Reading the interface between a nanobody and a RelE/ParE toxin

The target, a type II toxin-antitoxin system RelE/ParE family toxin from Pseudonocardiaceae: MTYSVKVLRPARKVLEKLARAQPKHAEAIEDAIEDLAEEPRPRCGKPLTGVPGVWRIRVGGYRVCYTINDGELLVLVVTISTRDDVYQMLRRYLGQ

The starting binder, a nanobody: EVQLVESGGGLVQAGGSLRLSCVASGIDFSLLFIAWYRQPPGNERDWVATILNTIKAYADSVKGRFTVSRDNAKNTLYLQMNSLEPEDTATYYCWDLDSNIWGQGTLVTVSS

The predicted pose of the binder on its target:
Amino acid sequence: MTYSVKVLRPARKVLEKLARAQPKHAEAIEDAIEDLAEEPRPRCGKPLTGVPGVWRIRVGGYRVCYTINDGELLVLVVTISTRDDVYQMLRRYLGQ
Amino acid sequence: EVQLVESGGGLVQAGGSLRLSCVASGIDFSLLFIAWYRQPPGNERDWVATILNTIKAYADSVKGRFTVSRDNAKNTLYLQMNSLEPEDTATYYCWDLDSNIWGQGTLVTVSS
Repeated sequence: MTYSVKVLRPARKVLEKLARAQPKHAEAIEDAIEDLAEEPRPRCGKPLTGVPGVWRIRVGGYRVCYTINDGELLVLVVTISTRDDVYQMLRRYLGQ
Repeated sequence: EVQLVESGGGLVQAGGSLRLSCVASGIDFSLLFIAWYRQPPGNERDWVATILNTIKAYADSVKGRFTVSRDNAKNTLYLQMNSLEPEDTATYYCWDLDSNIWGQGTLVTVSS
């Protein structure tokens, strides 16, 4: 099964900035995101501790945080970051 | 271009129920990281509930009483409010992270 992959604006902005500054890193992240369409739960991916329903993959020094909707066949990339404070912001919005 | 319109507010007695709607236009609702906030009279906006794809989260003050849901076919976010208390009196807003757009709000008044 192939999932649709959508990237929210905060993550898109990170990719756009990175594509200008470090295009090899941006390409690697884009490739990893595209691969989620075929396998949304890859071996290198993990559920995000303390934030139920959010998954994370690492690409270089970046964390790609996303959610999976198996019913709609949708992967939604929420944020891309090198910093752990993104996890705290997500947990606050999700009441964790 | 992107618009969020809340509706369903009104006057209700304590212990009652009310369902708010937030209708989106100009955006694919399935992509939304969207939340309900409320602004009590004379106070700042407080977070109420969030829906992110399949994930739902609630402020402690509304857990067990409020339920958020989404109907993608209708581009509509719902907030079901049960066991309402006078402290729930506020203008309720929906907010979309991706567009950073707020609705105009719908007033809920809970009388004792």

The site spanned the target's strands around Thr67, Leu76 and Val78, the stretch from Lys6 to Arg12, and the helix carrying Tyr93 and Leu94. Residues are numbered sequentially along each chain, without an antibody scheme. Every structure and binding change here came from a computational model, and nothing was measured.

The first design made the edit Asp98→Ala in the binder's CDR3. The aspartate had touched the target's Leu8, hydrogen-bonded with Arg9 and formed a salt bridge with Arg12. Given this edit, the variant was expected to fall far short of the starting binder. No reliable pose emerged, plausibly because a methyl group could replace neither the charge nor the side-chain hydrogen bonding.

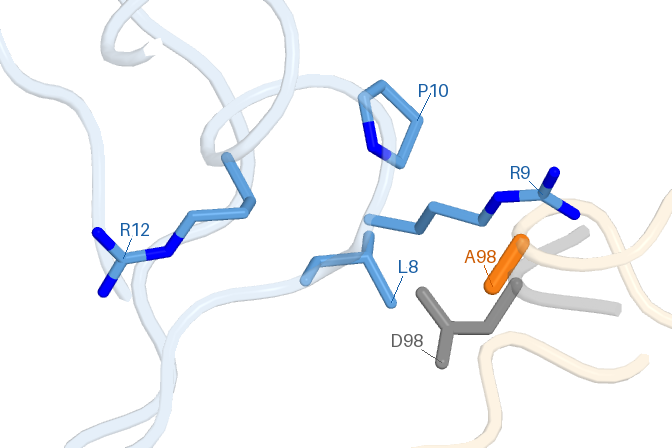
Asp98→Ala near the target's Leu8, Arg9 and Arg12, with the old side chain gray, the new one orange and target residues blue. These views use one predicted model apiece and draw its polar contacts as dashes; only those that persist from model to model count as bonds in the text.

The next design tried Asp98→Glu, at the same spot beside the target's Arg9 and Arg12. If this edit was made, the model predicted, the binder would bind better. Glutamate kept the hydrogen bonds and salt bridge, and the binder's Thr50 gained contact with Leu94. The longer acid may have let the binder settle more comfortably. This became the current lead.

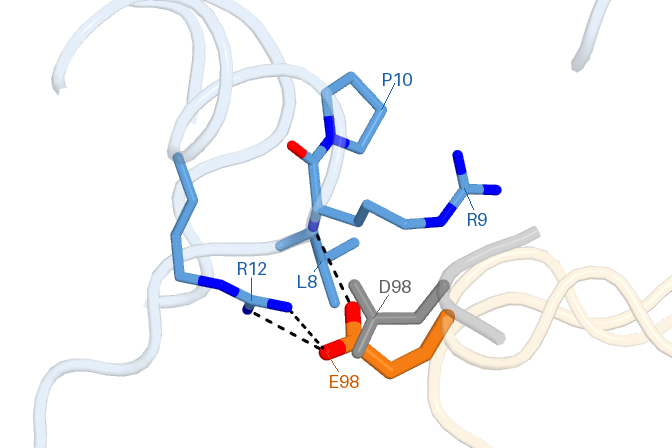
Asp98→Glu with the target's Leu8, Arg9 and Arg12.

In CDR1, Leu32→Ile changed a residue resting on the target's Leu74 and Leu76. With this edit, the predicted grip was worse than the current lead's. Isoleucine made no lasting contact, although the binder's Leu31 picked up Lys6 and Leu74. Branching nearer the backbone probably suited this greasy patch less well.

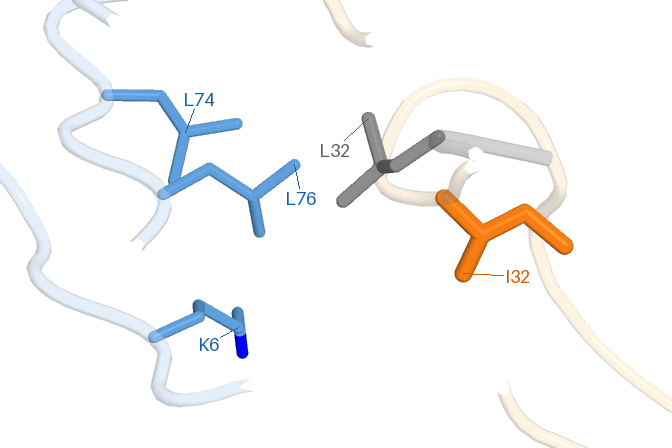
Leu32→Ile with the target's Lys6, Leu74 and Leu76.

Ala57→Tyr, in CDR2, enlarged a residue that only grazed the target's Leu94. The variant was expected to surpass the current lead in binding. Tyrosine lay against Val51 and Leu94 and hydrogen-bonded to the backbone of Pro52, apparently using space that alanine had left empty. The edit was carried forward.

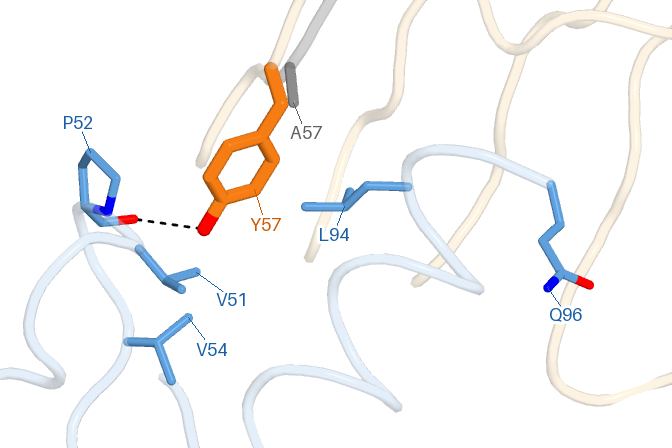
Ala57→Tyr with the target's Val51, Pro52 and Leu94.

Leu97→Ile altered a CDR3 residue that touched the target's Leu8, Pro10 and Tyr93 and made a backbone hydrogen bond to Arg9. With isoleucine in place, the binder was predicted to bind worse. The Leu8 contact disappeared, as did the bonds from the backbones of binder residues 97 and 98 to Arg9. The early branch likely shifted the loop, and a new bond from the binder's Tyr37 to Arg92 did not compensate.

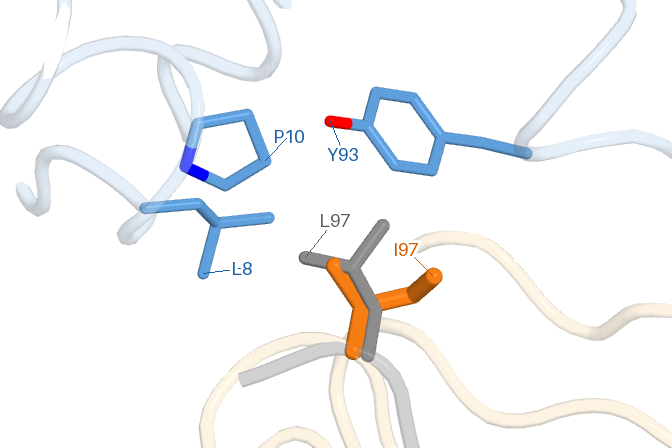
Leu97→Ile with the target's Leu8, Pro10 and Tyr93.

Leu32→Thr returned to the residue covering the target's Leu74 and Leu76. With this edit, the modelled grip was weaker than the current lead's. Threonine merely brushed Lys6. Like isoleucine, it left both leucines, suggesting that the patch needed leucine's reach.

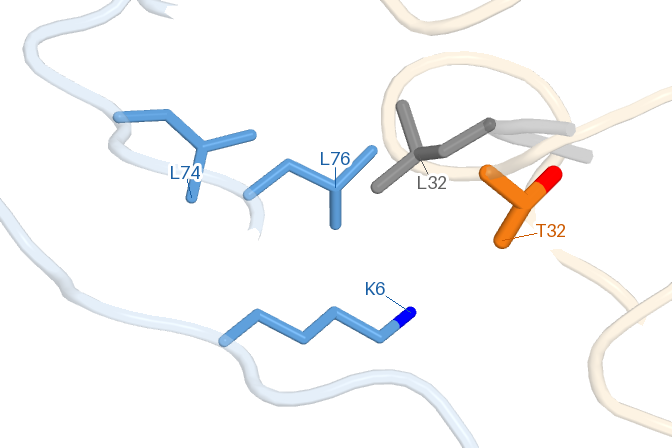
Leu32→Thr with the target's Lys6, Leu74 and Leu76.

Asn53→Leu replaced a CDR2 residue that hydrogen-bonded to the target's Thr67 and touched Leu76. Given this edit, binding was expected to fall short of the current lead's. Leucine touched Thr67, Leu74 and Leu76 but could not make the bond, and binder residues 54, 55 and 97 each lost a contact. The amide had probably helped position the loop.

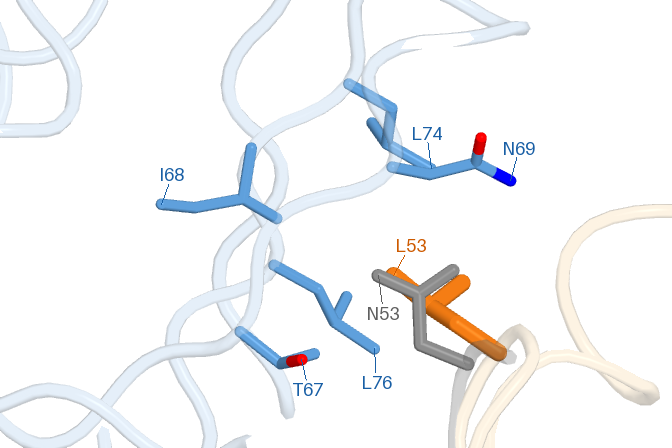
Asn53→Leu with the target's Thr67, Leu74 and Leu76.

Phe29→Gly removed a CDR1 ring that leaned on the target's Lys6. Without it, the binder was predicted to bind about equally well. Glycine scarcely reached Lys6, so that contact seemed to be worth little. The current lead stayed.

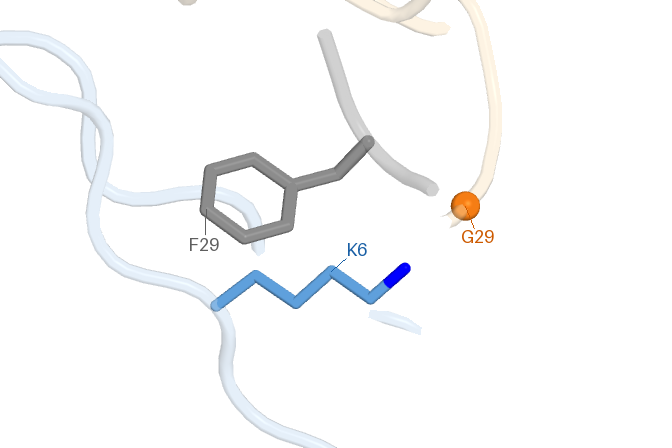
Phe29→Gly near the target's Lys6, with the old binder laid onto the new pose.

One design combined Phe29→Ile, Leu32→Pro, Asn53→Asp and Tyr57→Phe. The old residues had touched, respectively, the target's Lys6, Leu74 and Leu76, Thr67 and Leu76, and Val51, Pro52 and Leu94. With these edits, the computed grip was worse than the current lead's. Ile29 made no stable contact, Pro32 kept only Leu76, Asp53 bonded to Asn69 instead of Thr67, and Phe57 lacked the hydroxyl for Pro52. Any of these could have contributed.

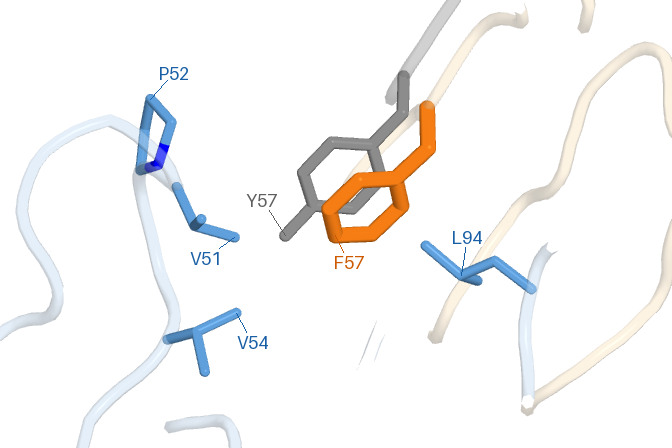
Tyr57→Phe with the target's Val51, Pro52 and Leu94.

Another joined Thr50→Pro, Leu97→Val and Glu98→Asp. Threonine had touched the target's Leu94, while the other two engaged Leu8, Arg9, Pro10, Arg12 and Tyr93 between them. This variant was expected to fall far short of the current lead. Pro50 still met Leu94, but Val97 only skimmed Pro10, and Asp98 had no salt bridge with Arg12. Shortening neighbouring CDR3 residues probably loosened the loop, though no single edit could be blamed.

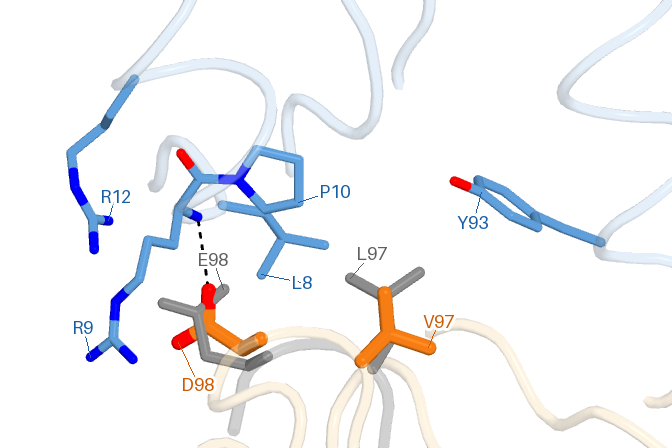
Glu98→Asp and Leu97→Val with the target's Leu8, Arg9, Pro10, Arg12 and Tyr93.

Glu98→Gln removed the charge from the residue paired with the target's Arg12 while keeping its size. If this edit was made, the prediction went, the binder would bind worse than the current lead. Glutamine still touched Leu8 and bonded to Arg9's backbone, but the salt bridge vanished, along with the bonds from the binder's backbone to Arg9. The charge itself appeared to matter.

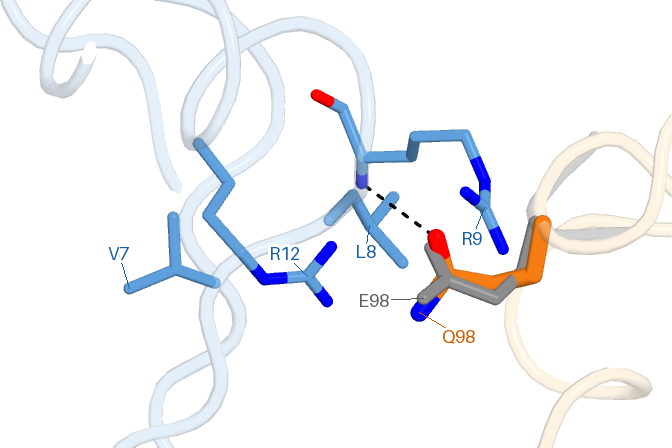
Glu98→Gln with the target's Leu8, Arg9 and Arg12.

Leu52→Thr changed a CDR2 residue seated on the target's Thr67 and Val78. With this edit, the predicted grip was far worse than the current lead's. Threonine just grazed Leu76, the binder's Leu32 left both target leucines, and its Asn53 lost the Thr67 bond. A small polar group probably underfilled the spot and let the binder shift.

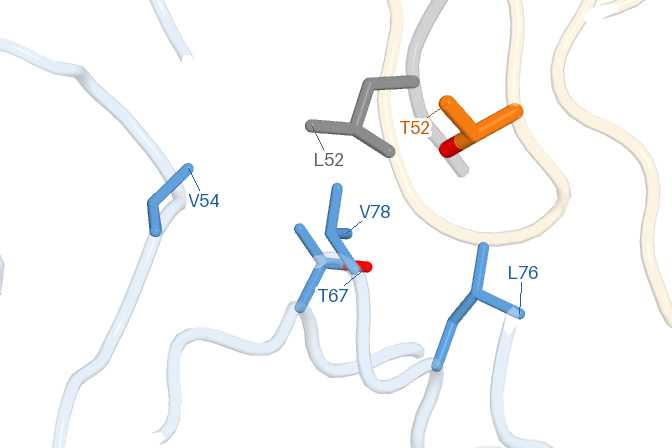
Leu52→Thr with the target's Thr67, Leu76 and Val78.

Leu52→Ile placed an isomer over the same target residues, Thr67 and Val78. This variant was expected to roughly equal the current lead in binding. Isoleucine touched Thr67, Leu76 and Val78 only lightly, but matching size and greasiness apparently sufficed. Leucine was retained.

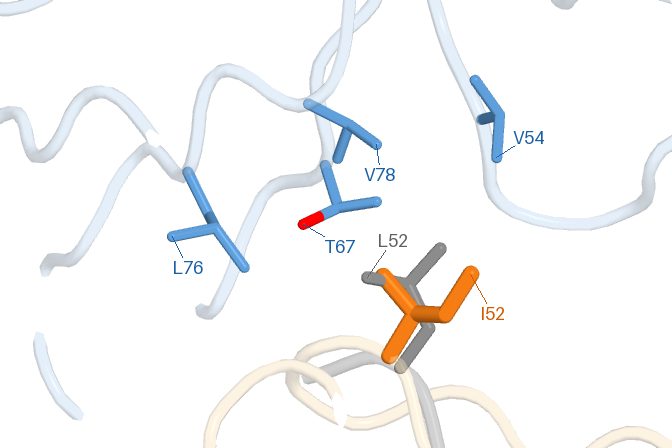
Leu52→Ile with the target's Thr67, Leu76 and Val78.

Leu52→Tyr brought an aromatic ring to that seat on the target's Thr67 and Val78. With tyrosine there, the binder was predicted to bind far worse than the current lead. The ring reached Val54, Thr67 and Leu94 and bonded to Pro52's backbone, but the binder's Phe33 and Asn53 lost packing. Its bulk likely displaced these neighbours.

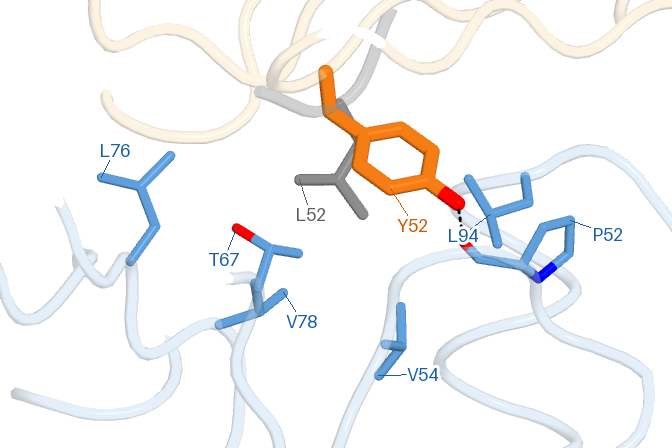
Leu52→Tyr with the target's Pro52, Val54, Thr67 and Leu94.

Leu52→Phe offered the target's Thr67 and Val78 a ring without the hydroxyl. With this edit, the modelled grip was far worse than the current lead's. Phenylalanine touched Thr67, Leu76 and Val78, yet the binder's Leu32 came off Leu74 and Leu76, and its Leu97 off Leu8. Both rings seemed too large, whatever contacts they made themselves.

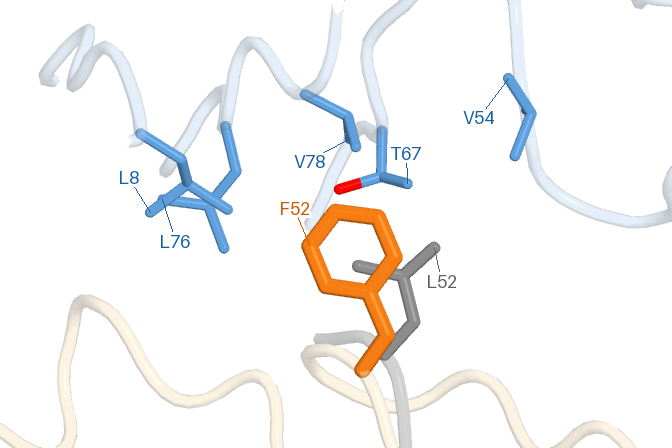
Leu52→Phe with the target's Thr67, Leu76 and Val78.

Thr54→Asn, Leu97→Tyr and Ser99→Glu came together. Threonine had touched the target's Asn69, leucine had engaged Leu8, Arg9, Pro10 and Tyr93, and serine had no regular partner. Given these edits, the variant was expected to surpass the current lead in binding. Asn54 stayed on Asn69. Tyr97 covered Leu8, Pro10, Val78 and Tyr93 and bonded to Val78's backbone, while Glu99 formed a salt bridge with Arg9. These additions may have outweighed contacts lost elsewhere, though none was isolated. All three edits were kept.

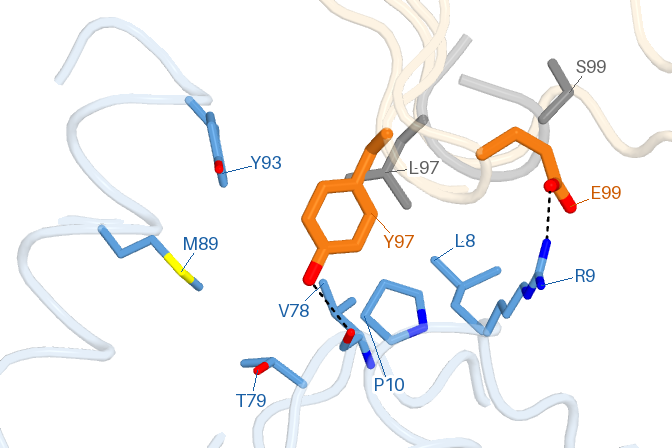
Leu97→Tyr and Ser99→Glu with the target's Leu8, Arg9, Pro10, Val78 and Tyr93.

Another design combined Phe29→Arg, Ser30→Pro, Ile34→Ala and Ile55→Leu. In the current lead, Phe29 and Ile34 had no consistent target contact, Ser30 grazed the target's Lys6, and Ile55 rested on Gly53 and Thr67. If these edits were made, the model predicted, the binder would bind better. The new residues touched essentially what the old ones had, so the contacts did not explain the gain. This became the current lead.

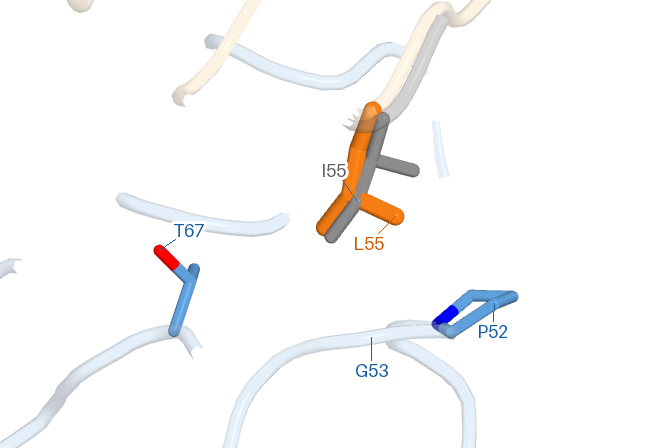
Ile55→Leu with the target's Pro52, Gly53 and Thr67.

Glu99→Tyr replaced the acid that lay against the target's Arg9 and paired with its charge. With this edit, the predicted grip was about the same. Tyrosine still leaned on Arg9, while the binder's Arg29 came near the like-charged Arg12. Packing apparently could stand in for this salt bridge. Glutamate stayed.

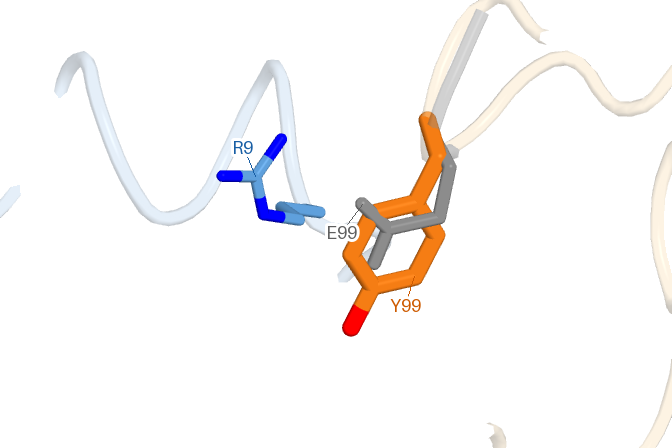
Glu99→Tyr with the target's Arg9.

The best design overall carried Phe29→Arg, Ser30→Pro, Ile34→Ala, Thr54→Asn, Ile55→Leu, Ala57→Tyr, Leu97→Tyr, Asp98→Glu and Ser99→Glu. It was predicted to bind far better than the start, with a confidently modelled interface.

Its sequence: EVQLVESGGGLVQAGGSLRLSCVASGIDRPLLFAAWYRQPPGNERDWVATILNNLKYYADSVKGRFTVSRDNAKNTLYLQMNSLEPEDTATYYCWDYEENIWGQGTLVTVSS

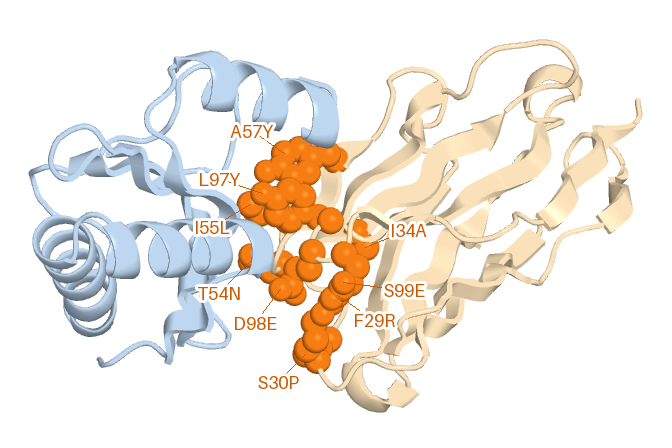
The whole final complex, with the target pale blue, the binder pale orange and side chains that differ from the start as orange spheres.

So what did this target want? Over its strands, the predictions favored closely fitted side chains: leucine at binder position 32 against Leu76, leucine or isoleucine at 52 against Thr67, and asparagine at 53 to bond with Thr67. They favored tyrosine at 57, reaching Leu94 and the backbone of Pro52, and, as part of a group, tyrosine at 97, reaching Val78. The binder's Phe33, Trp47 and Trp95 also covered the region of Tyr93 and Leu94, but were never varied.

Beside the target's arginines, the predictions favored glutamate at binder position 98, although its Arg12 salt bridge was absent from the final model. Position 99 accepted glutamate or tyrosine, and 29 did not need its ring. The models argued against rings or threonine at 52, side chains branched near the backbone at 32 or 97, leucine at 53, and losing the acid at 98.